# Reading an Antibody Interface on a NifU Family Protein, Residue by Residue

## The surface under the antibody

The binder covers a patch where helices, a short stretch of strand and a cysteine-bearing loop meet. The target is a bacterial NifU family protein, a family known for a CxxC motif that can hold an iron-sulfur cluster. Nothing here has been made or tested in a laboratory: the structures and the effects on binding are all computed.

Target sequence: MSIEDEKLFDEVKKVIEREIRPIIEADGGRIMLRKVDSGVVYVSLSGACAGCPGAVMTLRGGVERILKMRIKEVKAVKLA

The starting binder is an antibody Fv, a VH paired with a VL.

Starting design: VH: EVQLVESGGGLVQPGGSLRLSCAASGFSIWFYFIHWVRQAPGKGLEWVASIISVVDRTYYADSVKGRFTISADTSKNTAYLQMNSLRAEDTAVYYCARGLWFTGLDYWGQGTLVTVSS VL: DIQMTQSPSSLSASVGDRVTITCRASQSIGSALAWYQQKPGKAPKLLIYSASTLQSGVPSRFSGSRSGTDFTLTISSLQPEDFATYYCQQRYTLLLTFGQGTKVEIK

Backbone model:
């Protein structure tokens, strides 16, 4: 992981903890930051409803838009 | 406090149009699903349409596809249901509801009555 | 479309009775099912989500369970305020569907 990826990981982690996790946890879900690779952020998303793939994929898109709004170096969010 | 308030219901002739509003407070509609669910007199609940503004996506029941359009104005924290080509079977109380990502529809408005009659 | 078949369509019970309502999905939906209570003239109220998780503020006499594609709402000891119609609803897809409802009447 490059120095740039390490810095981006830390920035992404802060936004996740401050702005995203509270929303997801109030909804009974979980988010975990897995890695950052060349502007691509890898997260795992899960919830109390383990069989809700439509909601999980849509939430991935929402996390992506939030991170891109806060951190211009974020290119995409993928599920890991 | 989370609240949803529907407005815009009324009496309309078949083939007419009506726009419903769902004013939200206590949360941002940008991050959550807003659903329209209707209930015909003496009948059960029927999902109509949904919007999730953060990803710019909308979803429609087959019974209303092509006739109804859901939209949102996040600066006013308000969702809308434009109903065109109305039919008698569209007569119902229309509720808007907030949908969470993993839970059910946890907050509902009071409903607004739409009557489609000659 | 995922169809939710709810039974019975209505029932009558006495205060203190154990009441069971079932809902069957037309395909596997995992635990992606919610239960709602609706009293006459009111909007529905979320009771249970993810098949078995109780919504905040819902009395503990309500419980939900899953066996495959069969889902059950149980009221362990029926109270007068539980007179209502109950709906199940799947959230496996973003094209939501409700069961047809179960009316519970208290004698």
């Amino acid at each position: 992981m490059s120095i740039e990826d390490e810095k981006l990981f830390d920035e992404v982690k802060k936004v996740i903890e401050r702005e995203i996790r509270p929303i997801i946890e109030a909804d009974g879900g979980r988010i975990m930051l897995r890695k950052v690779d060349s502007g691509v952020v890898y997260v795992s998303l899960s919830g109390a409803c383990a069989g809700c793939p439509g909601a999980v994929m849509t939430l991935r898109g929402g996390v992506e838009r939030i991170l891109k709004m806060r951190i211009k170096e974020v290119k995409a969010v993928k599920l890991a | 406090e989370v609240q949803l308030v529907e407005s815009g219901g009324g009496l309309v002739q078949p083939g007419g149009s009506l726009r419903l509003s769902c004013a939200a407070s206590g949360f941002s509609i940008w991050f959550y699903f807003i659903h329209w669910v209707r209930q015909a007199p003496g009948k059960g609940l029927e999902w109509v349409a949904s919007i999730i503004s953060v990803v710019d996506r909308t979803y429609y029941a087959d019974s209303v596809k092509g006739r109804f359009t859901i939209s949102a104005d996040t600066s006013k924290n308000t969702a809308y249901l434009q109903m065109n080509s109305l039919r008698a079977e569209d007569t119902a109380v229309y509720y808007c509801a907030r949908g969470l990502w993993f839970t059910g529809l946890d907050y509902w408005g009071q409903g607004t009555l739409v009557t489609v009659s000659s | 479309d995922i169809q939710m078949t709810q039974s019975p369509s209505s029932l009558s019970a006495s205060v203190g009775d154990r009441v069971t309502i079932t809902c069957r999905a037309s395909q596997s939906i995992g635990s992606a099912l919610a239960w709602y209570q609706q009293k006459p003239g009111k909007a529905p109220k979320l009771l249970i989500y993810s098949a078995s998780t109780l919504q905040s503020g819902v009395p503990s006499r309500f419980s939900g369970s899953r066996s495959g594609t069969d889902f059950t709402l149980t009221i362990s000891s029926l109270q007068p305020e539980d007179f209502a119609t109950y709906y199940c609803q799947q959230r496996y897809t973003l094209l939501l569907t409700f069961g047809q409802g179960t009316k519970v009447e208290i004698k």

Residues are numbered sequentially along each chain. In the starting model, VH W30 and F31 lie against the target's helices, around I23, R65, I66 and M69. VH V54, V55 and D56 gather at G61, G62 and R65, where D56 forms a salt bridge with the arginine. VH W101 and F102 cover ground from T58 and L59 to D27, G29, S46 and G47. VL is lighter in touch: S50 meets A48 and C49 in the cysteine loop, Y92 meets G51 and P53, and L94 rests on G54.

Each round applies one edit to the parent sequence, meaning the best design so far.

## CDR-H3, from its base to its tip

Tried VH G99→M; binding to the target rises by a large margin, per model, and the edit joins the parent sequence. Residue 99 sits early in CDR-H3 and has no steady target contact as either glycine or methionine. Changes appear nearby instead: VH W101 reaches the target's A55 and VL R91 reaches C52, while VH F102 leaves V56 and VH T103 loses its hydrogen bonds to D27. This mix of gains and losses does not explain so large an effect.

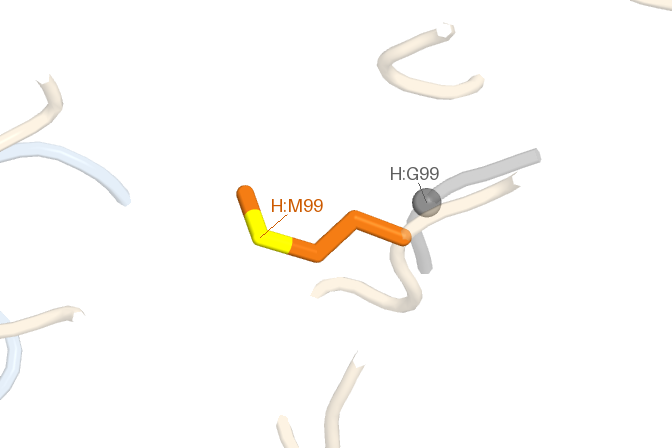
Close-up of VH G99→M, old side chain in gray and new one in orange; the target, which would be blue, has no residue close enough to be drawn. Each close-up shows one of several predicted models, with close polar atoms joined by dashes; the discussion ignores those that don't recur across predictions.

Applied to the parent sequence, VH F102→M strongly disfavors binding, by prediction, so the parent stays as it is. The phenylalanine lies across the target's D27, G29, S46, G47 and L59. Methionine keeps the backbone hydrogen bond to D27 and touches D27 and C49, but loses the strand residues and L59. VH W101 also lets go of A55. A likely reason is that a slim, flexible chain covers less of this surface than a broad aromatic ring.

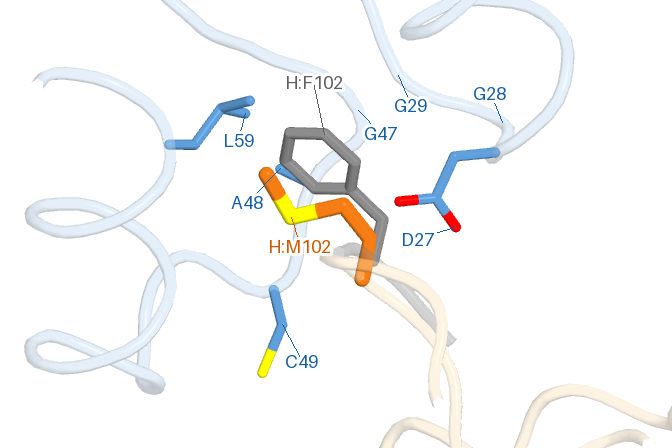
Close-up of VH F102→M, with target residues D27, G28, G29, G47, A48, C49 and L59.

## CDR-L3, CDR-H1 and the far side of CDR-H3

Here's what VL L96→S does to this binder: it leaves predicted affinity about unchanged, and the parent sequence stands. Residue 96 is in CDR-L3 but has no steady contact with the target, before or after. The one shift is at a distance, where VH Y32 comes to rest on the target's I23. With no direct contact to lose, trading a greasy side chain for a small polar one plausibly costs little.

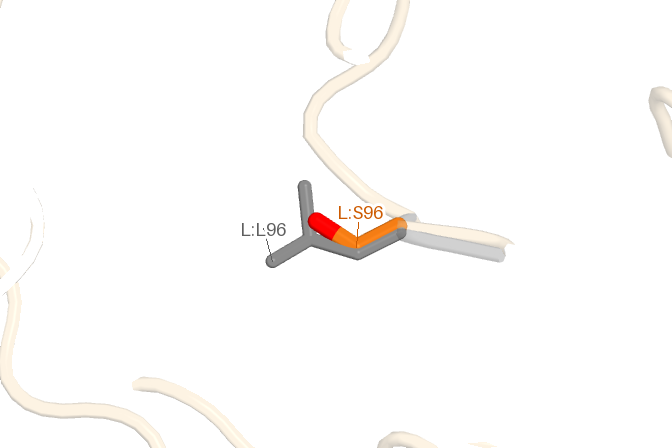
Close-up of VL L96→S, with no target residue near enough to be drawn.

Tried VH F33→W; binding to the target drops, per model, and the parent sequence is kept. F33 belongs to CDR-H1 and lies against the target's T58. Tryptophan touches the same threonine, so the listed contacts do not account for the loss. Tryptophan is larger than phenylalanine, and one possibility is that the site has little room for the extra bulk.

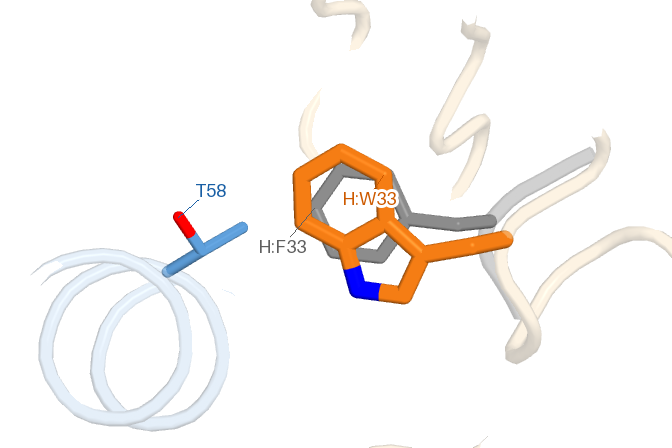
Close-up of VH F33→W, with target residue T58.

Applied to the parent sequence, VH T103→D is predicted to disfavor binding heavily, and it is not carried forward. In the parent, T103 is only at the fringe of the target's D27. The model of the aspartate variant is too uncertain to read its contacts. Still, the edit puts a negative side chain where the nearest target residue is also negative, so repulsion is a reasonable suspicion.

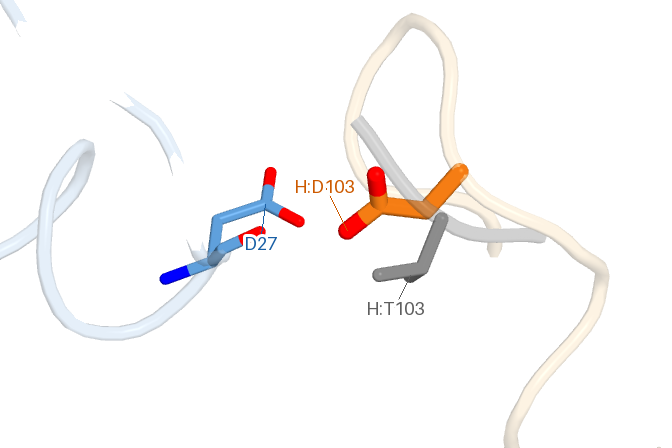
VH T103→D laid onto the earlier design's pose, with target residue D27.

Here's what VH Y32→E does to this binder: it lowers affinity, according to the prediction, and the parent sequence remains. Y32, in CDR-H1, just grazes the target's I23 and D27. Glutamate brings a negative charge close to D27, and VH F102 loses its own contact with that aspartate. Repulsion between the two acids probably contributes.

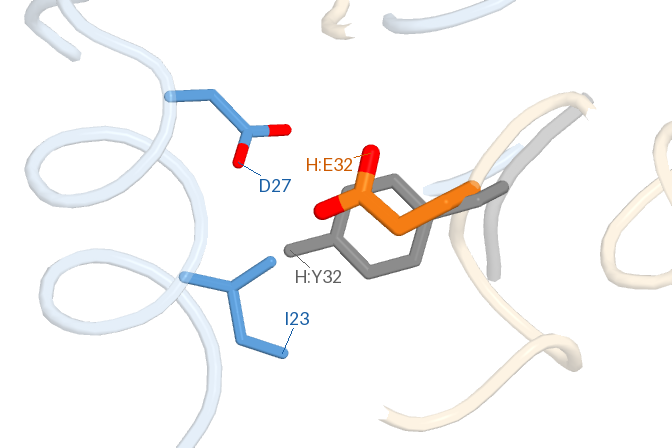
Close-up of VH Y32→E, with target residues I23 and D27.

## The light-chain loops and the tip of CDR-H3

Tried VL L94→Y; binding to the target drops sharply, per model, leaving the parent sequence in place. L94 is in CDR-L3, resting on the target's G54. Tyrosine stays on G54, adds T58, and forms hydrogen bonds to the backbone of G54 and A55. Meanwhile VH F33 and I52 lose T58, and VH W101 loses A55. The larger side chain may be crowding its heavy-chain neighbors off shared ground, at a cost its new hydrogen bonds do not repay.

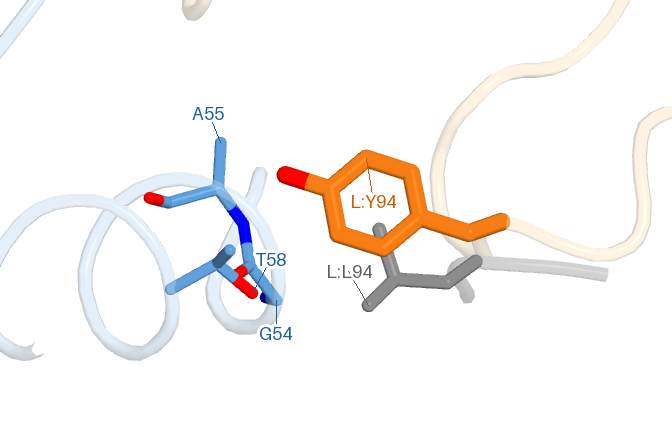
Close-up of VL L94→Y, with target residues G54, A55 and T58.

Applied to the parent sequence, VL I29→L is about neutral for binding, by prediction, and is not adopted. I29 lies in CDR-L1, at the margin of the interface, where it comes only lightly near the target's G51. Leucine is just as peripheral, skimming A50 and G51. The two side chains are equally greasy and the same size, so a small effect is unsurprising.

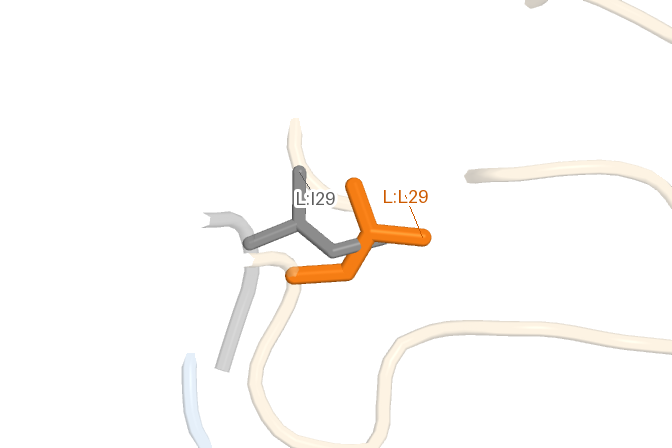
Close-up of VL I29→L, with no target residue near enough to be drawn.

Here's what VH L100→S does to this binder: it raises predicted affinity, and the edit enters the parent sequence alongside M99. L100 sits in CDR-H3 with its greasy side chain against the target's charged D27. Serine makes only slight contact there, but VH Y32 now touches D27 and hydrogen-bonds to it, and VH F102 reaches I24. A small polar residue probably suits the surroundings of an acid better than leucine does.

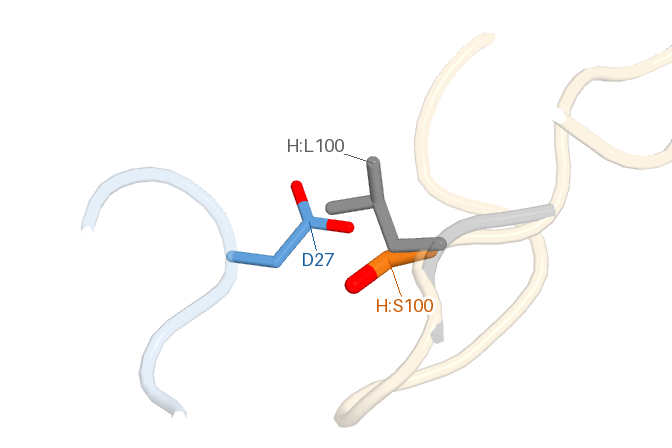
Close-up of VH L100→S, with target residue D27.

Tried VL L94→N; binding to the target holds about steady, per model, and the parent sequence is unchanged. Asparagine stays against the target's G54 and adds hydrogen bonds to that residue's backbone and to T58. VL Y92 also gains a backbone-to-backbone hydrogen bond with G54. The contacts look richer, yet they bring no predicted benefit, and the model does not show why.

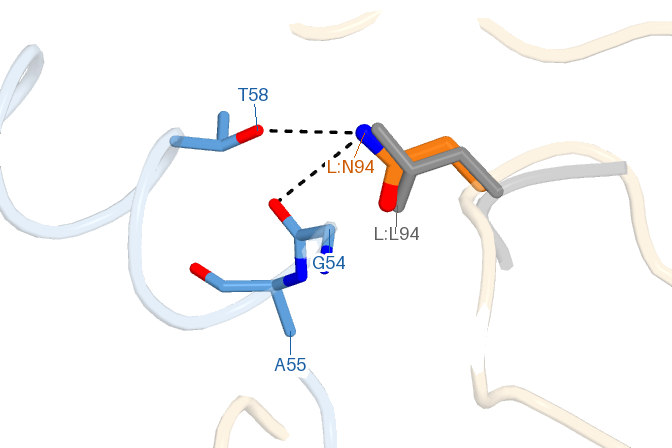
Close-up of VL L94→N, with target residues G54, A55 and T58.

## CDR-H1 beside the acidic D27

Applied to the parent sequence, VH Y32→S is predicted to disfavor binding, so it is set aside. The parent's tyrosine now rests on the target's I23 and D27 and hydrogen-bonds to D27. Serine has no steady contact with the target. VH S100 picks up a hydrogen bond to the backbone of D27, and VH F33 takes over the A55 contact that W101 gives up. Serine is probably too short to do tyrosine's work here.

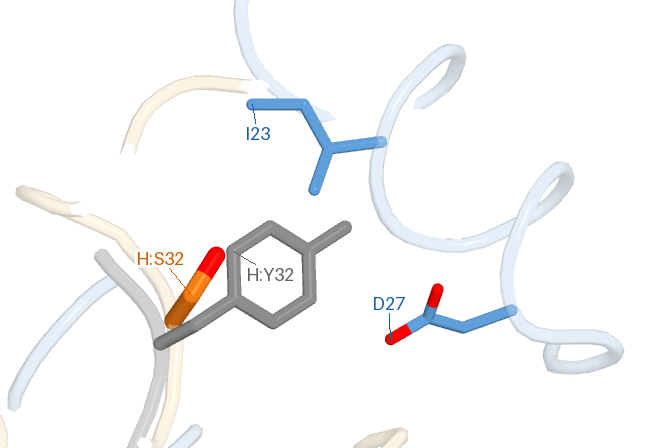
Close-up of VH Y32→S, with target residues I23 and D27.

Here's what VH F33→H does to this binder: it lowers predicted affinity by a wide margin, and the parent sequence holds. Phenylalanine lies on the target's T58, while histidine hardly meets it. VH S53 and S100 gain hydrogen bonds to R65 and D27, but VH Y32 loses its contacts with D27. The smaller, more polar ring likely fills this spot less well than phenylalanine.

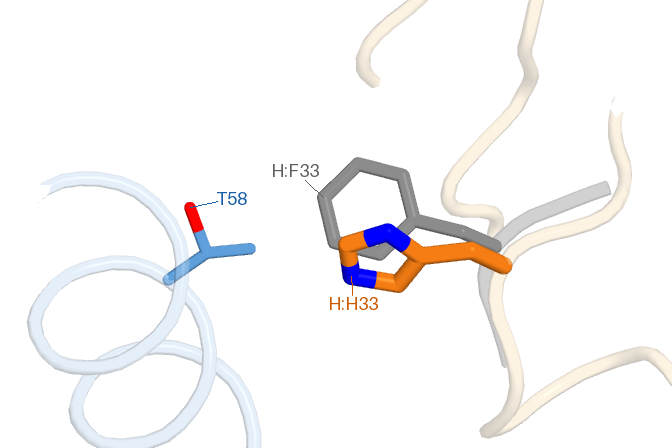
Close-up of VH F33→H, with target residue T58.

Tried VH Y32→H; binding to the target rises, per model, and histidine joins M99 and S100 in the parent sequence. It keeps both the hydrogen bond and the close contact with the target's D27, though it gives up I23. VH S100 now hydrogen-bonds to the backbone of D27, and VH W101 touches that residue too. On the debit side, VH D106 brings a negative charge near D27, and VL S50 leaves A48. Histidine can carry a positive charge, which may be what suits it to an acidic neighbor.

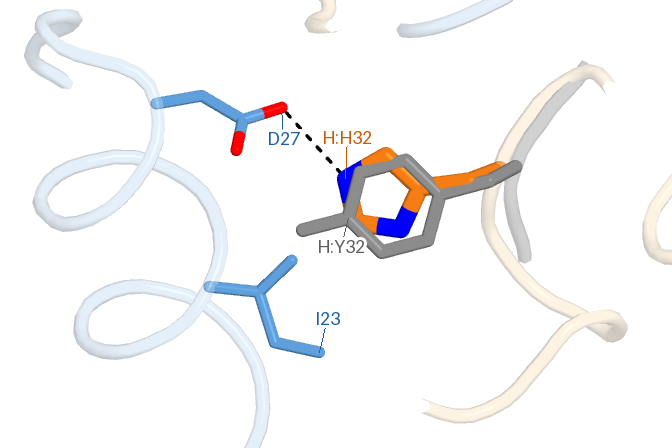
Close-up of VH Y32→H, with target residues I23 and D27.

## CDR-L3 and CDR-H3 on either side of the cysteine loop

Applied to the parent sequence, VL Y92→S is close to binding-neutral in the prediction, and it is not taken up. Tyrosine rests on the target's P53; serine leaves the proline and hydrogen-bonds to the backbone of G51. Around it, VL A32 and L94 gain contacts with the loop and A55, while VH F102 and VL S50 lose hydrogen bonds to C49 and VH W101 leaves D27. These gains and losses may roughly cancel.

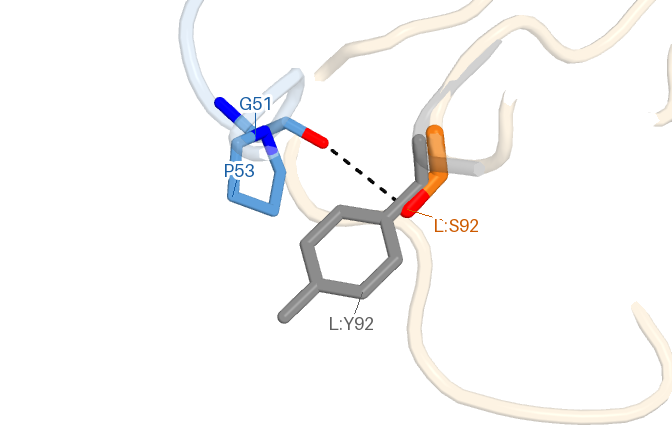
Close-up of VL Y92→S, with target residues G51 and P53.

Here's what VH S100→R does to this binder: it lowers affinity, per the prediction, and serine stays in the parent sequence. Arginine forms a salt bridge with the target's D27 and a hydrogen bond to the backbone of A26. However, VH R98 loses its own salt bridge with D27, and VH F102 loses I24 and its backbone link to C49. The new charge pairing seems largely to replace an old one, while neighboring contacts suffer.

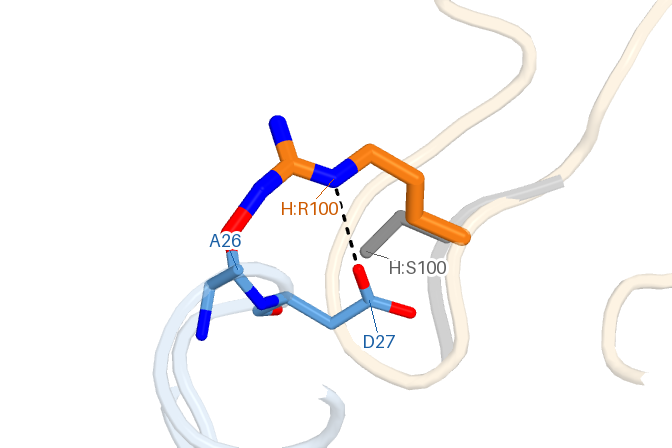
Close-up of VH S100→R, with target residues A26 and D27.

Tried VL Y92→R; binding to the target stays about level, per model, and the parent sequence keeps its tyrosine. Arginine still touches the target's P53 and adds a hydrogen bond to the backbone of G51, while VL S50 loses its hydrogen bond to the backbone of C49. One polar contact arrives as another leaves, which may be why little changes.

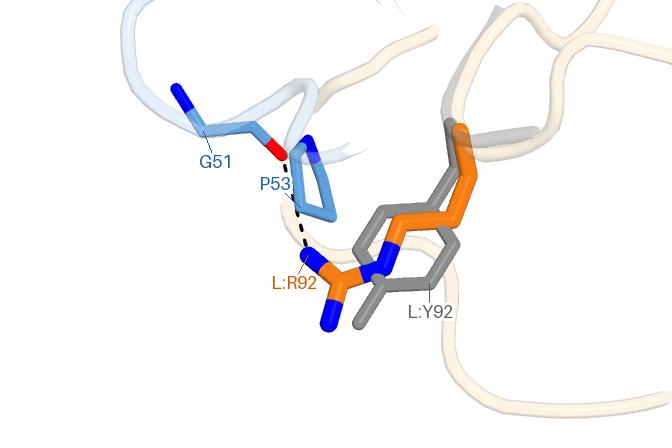
Close-up of VL Y92→R, with target residues G51 and P53.

## The finished interface

The best design overall is the starting Fv with VH G99→M + L100→S + Y32→H. It is predicted to bind far better than the starting design.

Final design: VH: EVQLVESGGGLVQPGGSLRLSCAASGFSIWFHFIHWVRQAPGKGLEWVASIISVVDRTYYADSVKGRFTISADTSKNTAYLQMNSLRAEDTAVYYCARMSWFTGLDYWGQGTLVTVSS VL: DIQMTQSPSSLSASVGDRVTITCRASQSIGSALAWYQQKPGKAPKLLIYSASTLQSGVPSRFSGSRSGTDFTLTISSLQPEDFATYYCQQRYTLLLTFGQGTKVEIK

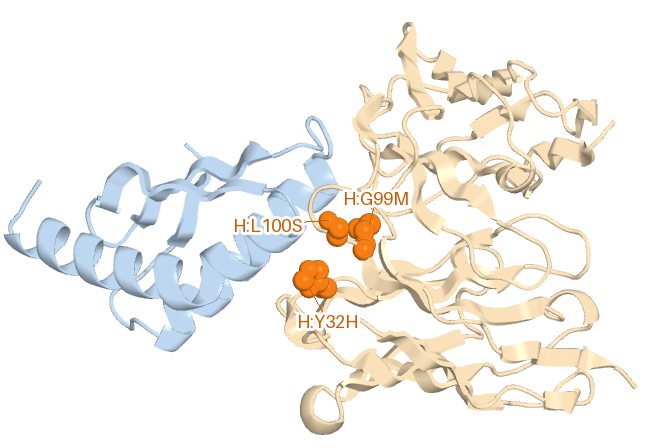
The whole final complex, target in pale blue and binder in pale orange, with the side chains that differ from the start shown as orange spheres.

## What this target wants from a binder

The predictions favor a heavy chain that carries most of the interface, arranged around the acidic D27. At VH 32, they favor histidine over tyrosine, and tyrosine over serine or glutamate: reach and the ability to hydrogen-bond seem to help, while negative charge should be avoided. At VH 100, small, polar serine is preferred to both greasy leucine and bulky arginine, so adding positive charge near D27 is not a reliable gain. Aspartate at VH 103 is also best avoided.

The flatter, greasier ground wants aromatic side chains. Phenylalanine at VH 102 is strongly preferred to methionine, the only alternative tried. At VH 33, phenylalanine does better than larger tryptophan or more polar histidine. VH W30, V54, V55, D56 and W101 also have broad or charged contacts, but they were never varied, so their importance is only inferred from the model.

VL is more forgiving. Position 92 accepts tyrosine, serine or arginine, and position 94 accepts leucine or asparagine but not tyrosine, so bulk is the thing to avoid there. Single swaps at VL 29 and 96 hardly matter. Methionine at VH 99 is strongly favored, yet it touches nothing steadily, a reminder that a contact list does not explain every predicted gain.